Designing a minibinder against RNA pyrophosphohydrolase

How does a small helical protein grip a surface where charged side chains mingle with oily and aromatic ones, many of them on loops? That is the problem posed by this site on RNA pyrophosphohydrolase from Pseudomonadota. Burying nonpolar surface is favorable, but a polar group stripped of water needs a new partner.

Target sequence: MAEQLHSVSDDDGYRPNVGIVLFNSTGQVLWARRSRHDGWQFPQGGIEQGETVEQAAYRELYEEVGLRPQNVELMGRTRNWLRYDVPGSLRSRSTTFKGQKQVWFLMKMLASDHEICLNHSEAPEFDRWRWVDYWLPPRKVVSFKRGVYELALSELEPMLRLV

Starting binder: EKYEITDEQFSFLIRTFYYGEGDEEDAEELVKSLSLEDLTYVYAFLVQNYTKEERAKLRNFLIMLRELIDKRKEELGVEDDDD

Predicted complex (target, then binder):
Amino acid sequence: MAEQLHSVSDDDGYRPNVGIVLFNSTGQVLWARRSRHDGWQFPQGGIEQGETVEQAAYRELYEEVGLRPQNVELMGRTRNWLRYDVPGSLRSRSTTFKGQKQVWFLMKMLASDHEICLNHSEAPEFDRWRWVDYWLPPRKVVSFKRGVYELALSELEPMLRLV
Amino acid sequence: EKYEITDEQFSFLIRTFYYGEGDEEDAEELVKSLSLEDLTYVYAFLVQNYTKEERAKLRNFLIMLRELIDKRKEELGVEDDDD
Repeated sequence: MAEQLHSVSDDDGYRPNVGIVLFNSTGQVLWARRSRHDGWQFPQGGIEQGETVEQAAYRELYEEVGLRPQNVELMGRTRNWLRYDVPGSLRSRSTTFKGQKQVWFLMKMLASDHEICLNHSEAPEFDRWRWVDYWLPPRKVVSFKRGVYELALSELEPMLRLV
Repeated sequence: EKYEITDEQFSFLIRTFYYGEGDEEDAEELVKSLSLEDLTYVYAFLVQNYTKEERAKLRNFLIMLRELIDKRKEELGVEDDDD
């Protein structure tokens, strides 16, 4: 049985999050530069209270990349939470924060590249994007995300459908 | 990429700048001693793993990190990675 994705995560200390692997007809994936130039990453964001993981994925797709559900085809998702720990976390006080837990979604781009829009707000998450090879991101992402990227891309890769 | 900051050092920075529990002068000295790679790692970690509300508590620390990163990039002639 899949983990209960709507639960408050106080029990396990991991903050629930979604990630998006958006691919084009040649199998390249969307890779985006954070606006403060602190690295390139896949689109991602926290799951808000009351959201399903799928609702969070579409909200983040719109907020960060400007794409609506009709612009993409949902191909699948990772089955279970993928976790990474935060270094230097503190266990003092009444809360314990251990890291992030993520569900990753594979989405096929159906729209023209011109539909991608990064500047929906005065503080956009990303300021640049590009298509890159499917396996480039784990080699370039900040080190604390590398393991989760490798696991997510490995699980999603069989779901690619380029035609 | 390789970073040298330890978990204990990172925790000390969080205890000091987020919780107000450490010696701020010692924490600032540690930050100023960090390499560009360590500064970038700490900054990326905070921006990518903390909520907006939590980052508001870290506002001055994040500003310090950004300023040091920019200064070190200028001194070393490093440009932002476009590839």

Every structure here, and every gain, loss or tie, is a computed estimate and not a measurement. Each round makes replacements in the binder and compares the result with the running best. That is initially the starting design, which the prediction cannot place reliably on the target.

1. Problem: What does E1L+Q48G do, at the binder's tip and in helix 3? Solution: It comes out behind in the prediction. Neither design docks convincingly, so contacts cannot say why.

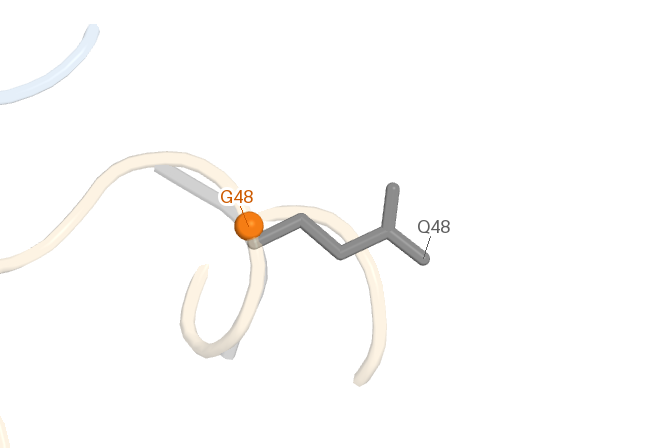
Q48G, with the old binder overlaid on the new pose and no target residue near enough to draw; close-ups show old side chains gray, new ones orange and target residues blue. Each close-up shows one of several predicted models, with close polar atoms joined by dashes; the discussion ignores those that don't recur across predictions.

2. Problem: How does D7R+I14K+Q48F fare, across helices 1 and 3? Solution: It is predicted to be harmful. The binder gains positive charge and an aromatic ring, but still has no dependable placement to interpret.

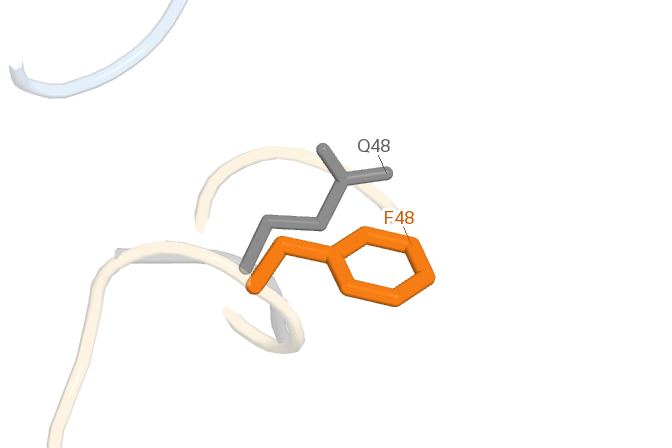
Q48F, with the old binder overlaid on the new pose and no target residue in range.

3. Problem: What follows from F45V in helix 3? Solution: It is predicted to stabilize the complex and becomes the running best. A credible pose appears, with V45 against target P87 and F144. A compact hydrophobe probably fits where the larger ring cannot.

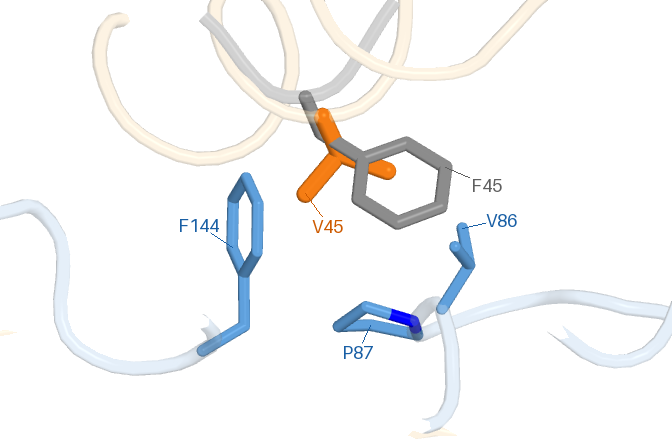
F45V with target V86, P87 and F144.

4. Problem: What about E1N+R15E+Y50H, in helix 1 and two loops? Solution: We expect a weaker binder. Binder E15 gains a hydrogen bond to target S92 and a salt bridge to target R93. However, position 50 trades target F97 for L90, and binder F10 and Y19 lose target G88 and L90, respectively. The lost packing may outweigh the polar gains.

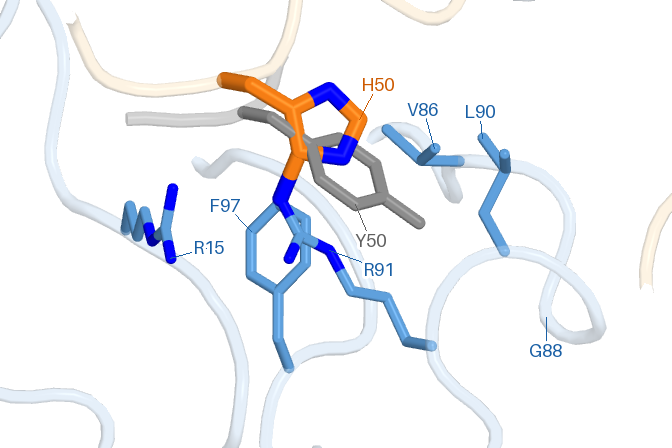
Y50H with target V86, L90 and F97.

5. Problem: Does I14V+D83N, in helix 1 and the tail, matter? Solution: The prediction is a tie. V14 rests on target L90, where I14 only grazed target G88. Position 83 brushes target W40, R130 and K140 whether charged or neutral.

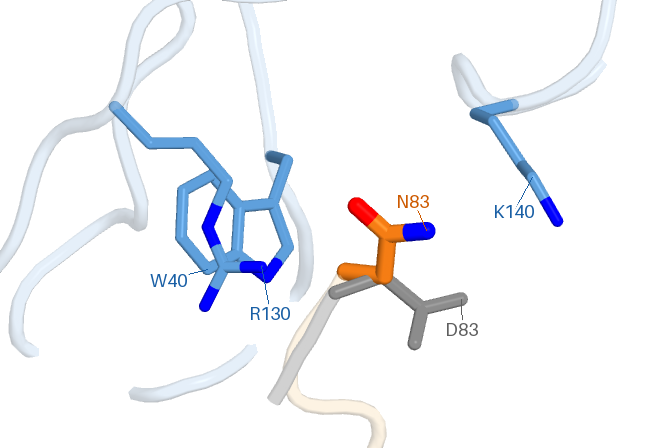
D83N with target W40, R130 and K140.

6. Problem: How does Q48K in helix 3 compare? Solution: It is predicted to destabilize the complex severely, and the reliable pose vanishes. Q48 lies against target R34 and F144 and hydrogen-bonds to target D38 and K145. Its amide both donates and accepts hydrogen bonds, whereas lysine only donates and is probably repelled by the neighboring positive charges.

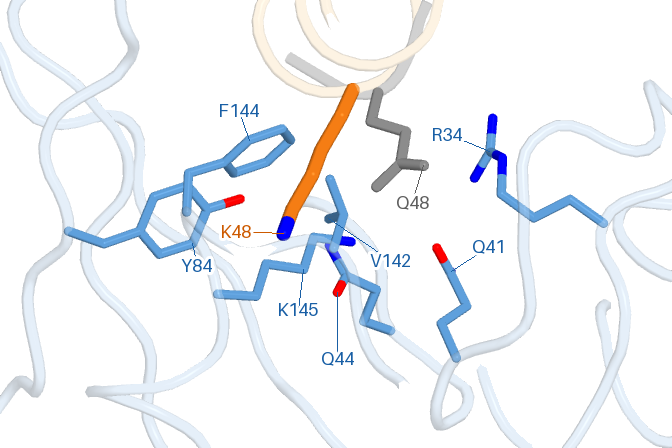
Q48K, overlaid on the earlier pose, with target R34, F144 and K145.

7. Problem: What happens with R15M+E21Q, in helix 1 and the following loop? Solution: It falls far behind in the prediction and no longer docks credibly. Glutamine cannot keep binder E21's salt bridge to target R93, while binder R15 had no lasting contact. Either replacement could be responsible.

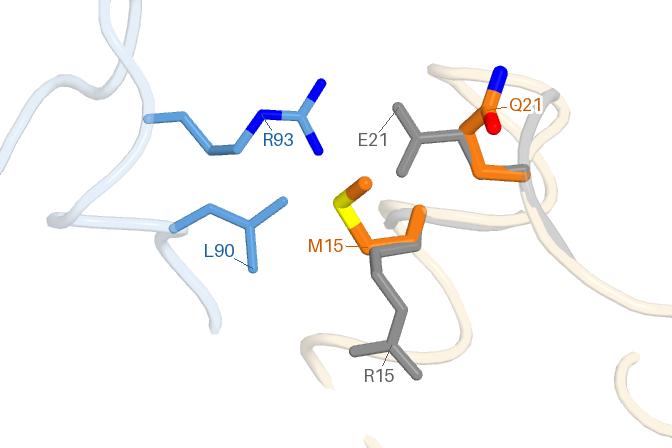
R15M+E21Q, overlaid on the earlier pose, with target L90 and R93.

8. Problem: And E21D, a shorter acid in that loop? Solution: It is predicted to be harmless. The salt bridge to target R93 disappears at no evident cost, so its loss alone is unlikely to explain round 7.

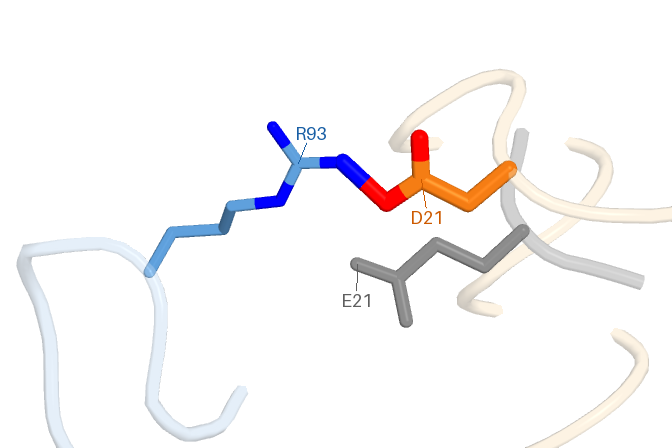
E21D with target R93.

9. Problem: What does A44L do in helix 3? Solution: It comes out level in the prediction and is not kept. Leucine nestles against target D38 and V142, where alanine only skimmed D38 and F144, but the fuller contact brings no clear gain.

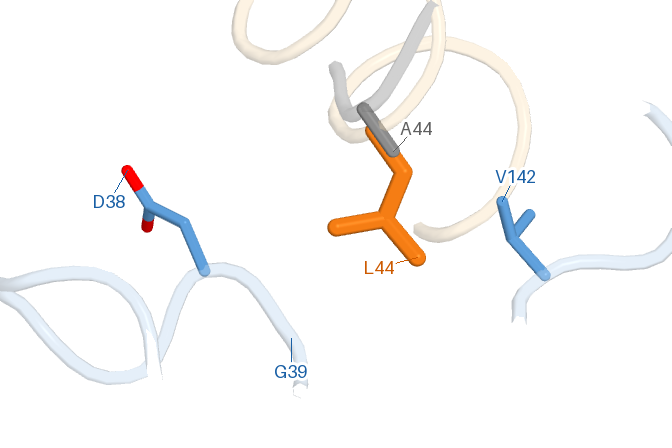
A44L with target D38, G39 and V142.

10. Problem: How does helix 3 take A44V+V45I+V47I? Solution: The set is predicted to be harmful. I45 keeps target P87 and F144, V44 makes only glancing contact, and position 47 leaves target D38. Binder Q48 gains hydrogen bonds to target Q41 and Q100, yet the added bulk may seat the helix less well.

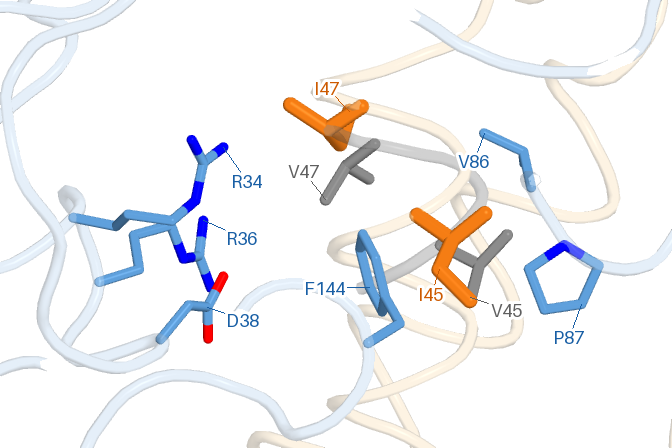
V45I+V47I with target R34, D38, P87 and F144.

11. Problem: What comes of F10I+A44L, in helices 1 and 3? Solution: This is expected to be a much stronger binder and becomes the running best. I10 keeps phenylalanine's contacts with target P87 and G88, binder S11 now meets G88 too, and L44 again reaches target D38 and V142. Since A44L alone is neutral, F10I appears important, by itself or together with L44. A smaller side chain may let helix 1 settle closer.

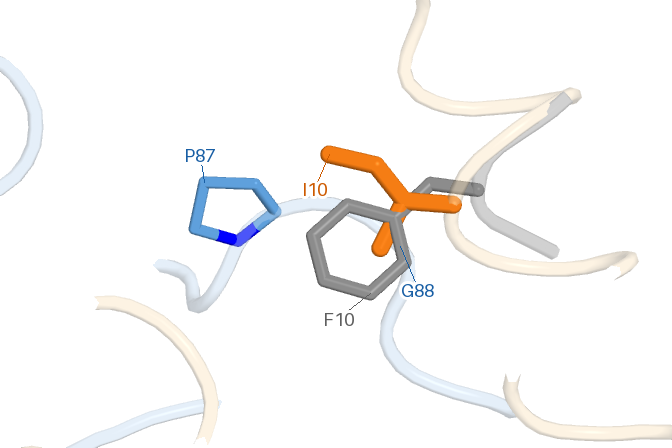
F10I with target P87 and G88.

12. Problem: What of I14F+Y43K+M64K, spread over three helices? Solution: It comes out ahead in the prediction and is carried forward. F14 leans on target L90. K43 turns tyrosine's packing against target D38 into a salt bridge and hydrogen-bonds to the target H37 backbone, while position 64 stays out of contact. Binder Y18 and Y50 also engage target L90. Both charge pairing and nonpolar burial plausibly help, but no replacement is isolated.

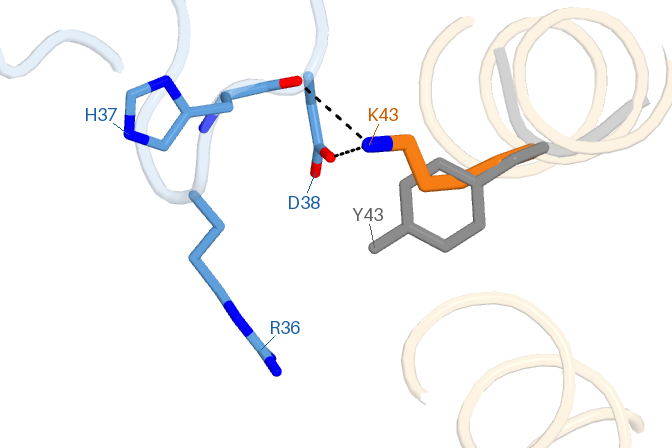
Y43K with target R36, H37 and D38.

13. Problem: How does V47I+Y50V fare, in helix 3 and the next loop? Solution: It is predicted to be very harmful. I47 preserves valine's contacts with target R34 and D38. Y50 covered target V86, L90 and F97 and hydrogen-bonded to the L90 backbone, whereas V50 merely grazes target R15 and L90. Valine may be too short, though V47I could share the blame.

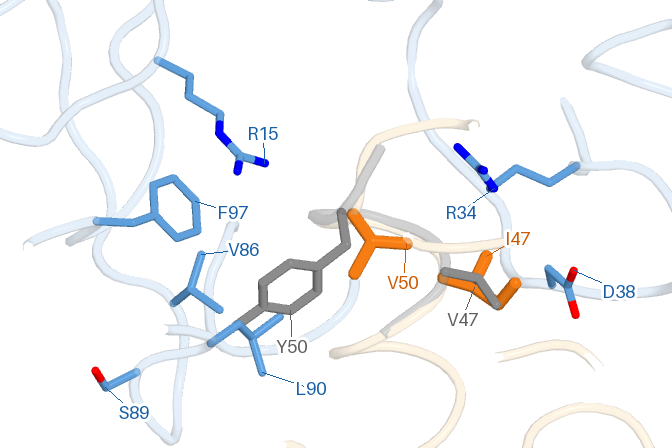
V47I+Y50V with target R34, D38, V86, L90 and F97.

14. Problem: What about E21D+Y50L+D70K, in two loops and helix 4? Solution: Predicted binding is about unchanged, and the running best stays. L50 holds target L90 but gives up V86, F97 and the hydrogen bond. D21 forms a salt bridge with target R93, and position 70 remains uninvolved. Tyrosine thus seems replaceable here, perhaps because leucine reaches farther than valine.

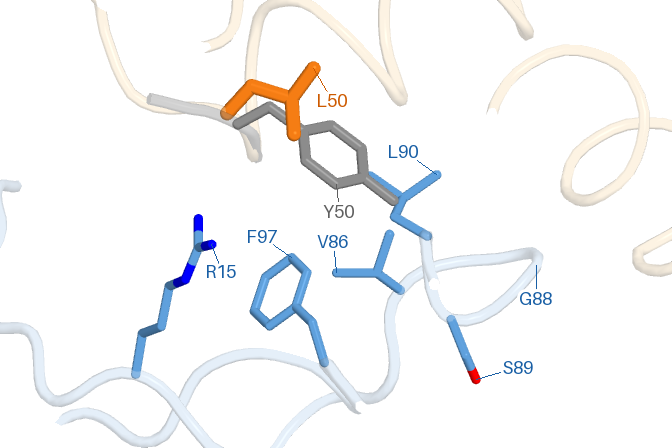
Y50L with target V86, L90 and F97.

15. Problem: What does Y19A+E21D+Y50L do, in helix 1 and two loops? Solution: It is predicted to be harmless, and is not adopted. A19 loses target L90 and only brushes S92, while D21 grazes target R93. L50 again holds target L90, and new contacts from binder V45 to L90 and binder F14 to target R91 may compensate.

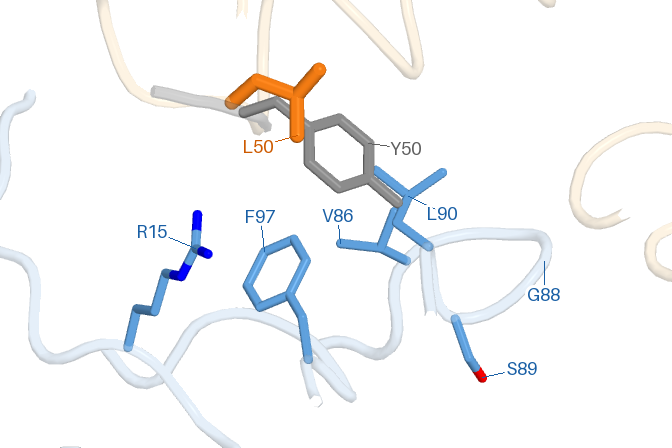
Y50L with target R15, V86, L90 and F97.

16. Problem: Does F17Y, adding a hydroxyl in helix 1, matter? Solution: It is expected to bind about as well. Neither ring makes lasting contact with the target.

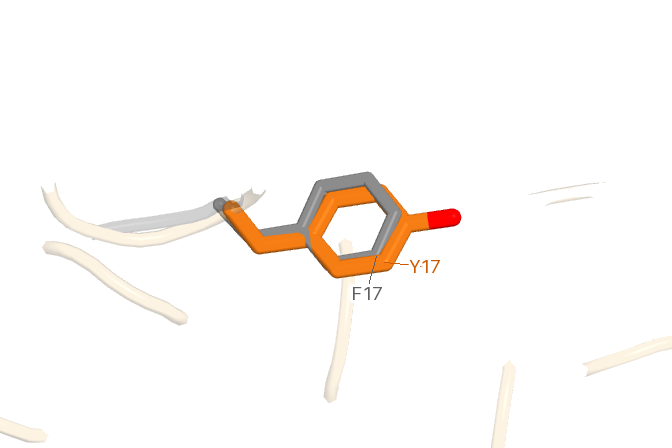
F17Y, with no target residue close enough to draw.

17. Problem: What follows from I10V+Q48V+R66S, across three helices? Solution: We expect a far weaker binder. V10 loses target P87. V48 touches target R34 and K145 but cannot make glutamine's side-chain hydrogen bonds. S66 gives up a salt bridge to target D38, along with a like-charge encounter with target R36. Any of the losses could contribute, although position 48 echoes round 6.

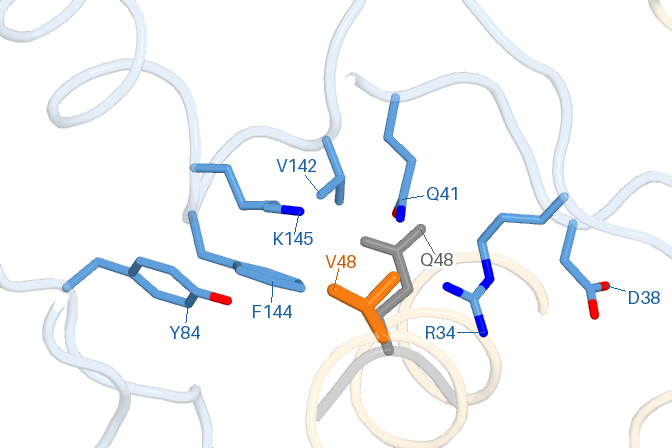
Q48V with target R34, D38 and K145.

18. Problem: And Y18F, removing a hydroxyl in helix 1? Solution: It comes out even in the prediction. Position 18 leaves target L90 while binder E21 regains its salt bridge to target R93, suggesting that neither contact is decisive.

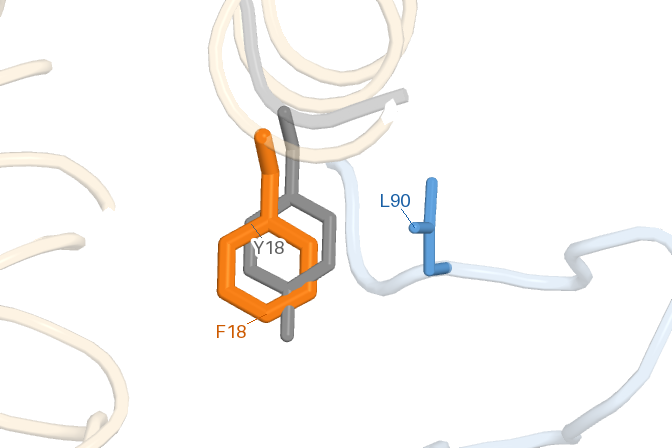
Y18F with target L90.

The overall best is the round 12 design, F10I+I14F+Y43K+A44L+V45 replacing F45 in helix 3, together with M64K. It comes out far ahead of the start in the prediction and has a confidently modelled interface.

Final binder: EKYEITDEQISFLFRTFYYGEGDEEDAEELVKSLSLEDLTYVKLVLVQNYTKEERAKLRNFLIKLRELIDKRKEELGVEDDDD

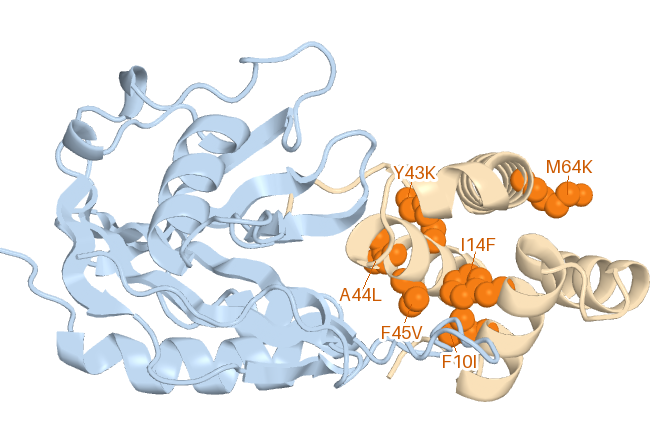
The final complex, with the target pale blue, the binder pale orange and side chains changed from the start as orange spheres.

What does this target want? The predictions favor nonpolar coverage of the target loop from V86 to L90 and of nearby F144. On the binder, that means a compact valine at 45, isoleucine at 10 with leucine at 44, and a large side chain at 50, either tyrosine or possibly leucine. F14 adds cover over target L90.

Beside that patch, they favor matched polar groups: binder Q48 bonding between target D38 and K145, and binder K43 and R66 pairing with D38, although those two are never tested alone. Binder positions 17, 18 and 21 tolerate some conservative replacements.

The clearest things to avoid are lysine at 48 and phenylalanine at 45. Valine at 48 or 50, isoleucine at 47 and R15M+E21Q are also suspect, on evidence from combined replacements only. Extra contacts do not by themselves improve predicted binding.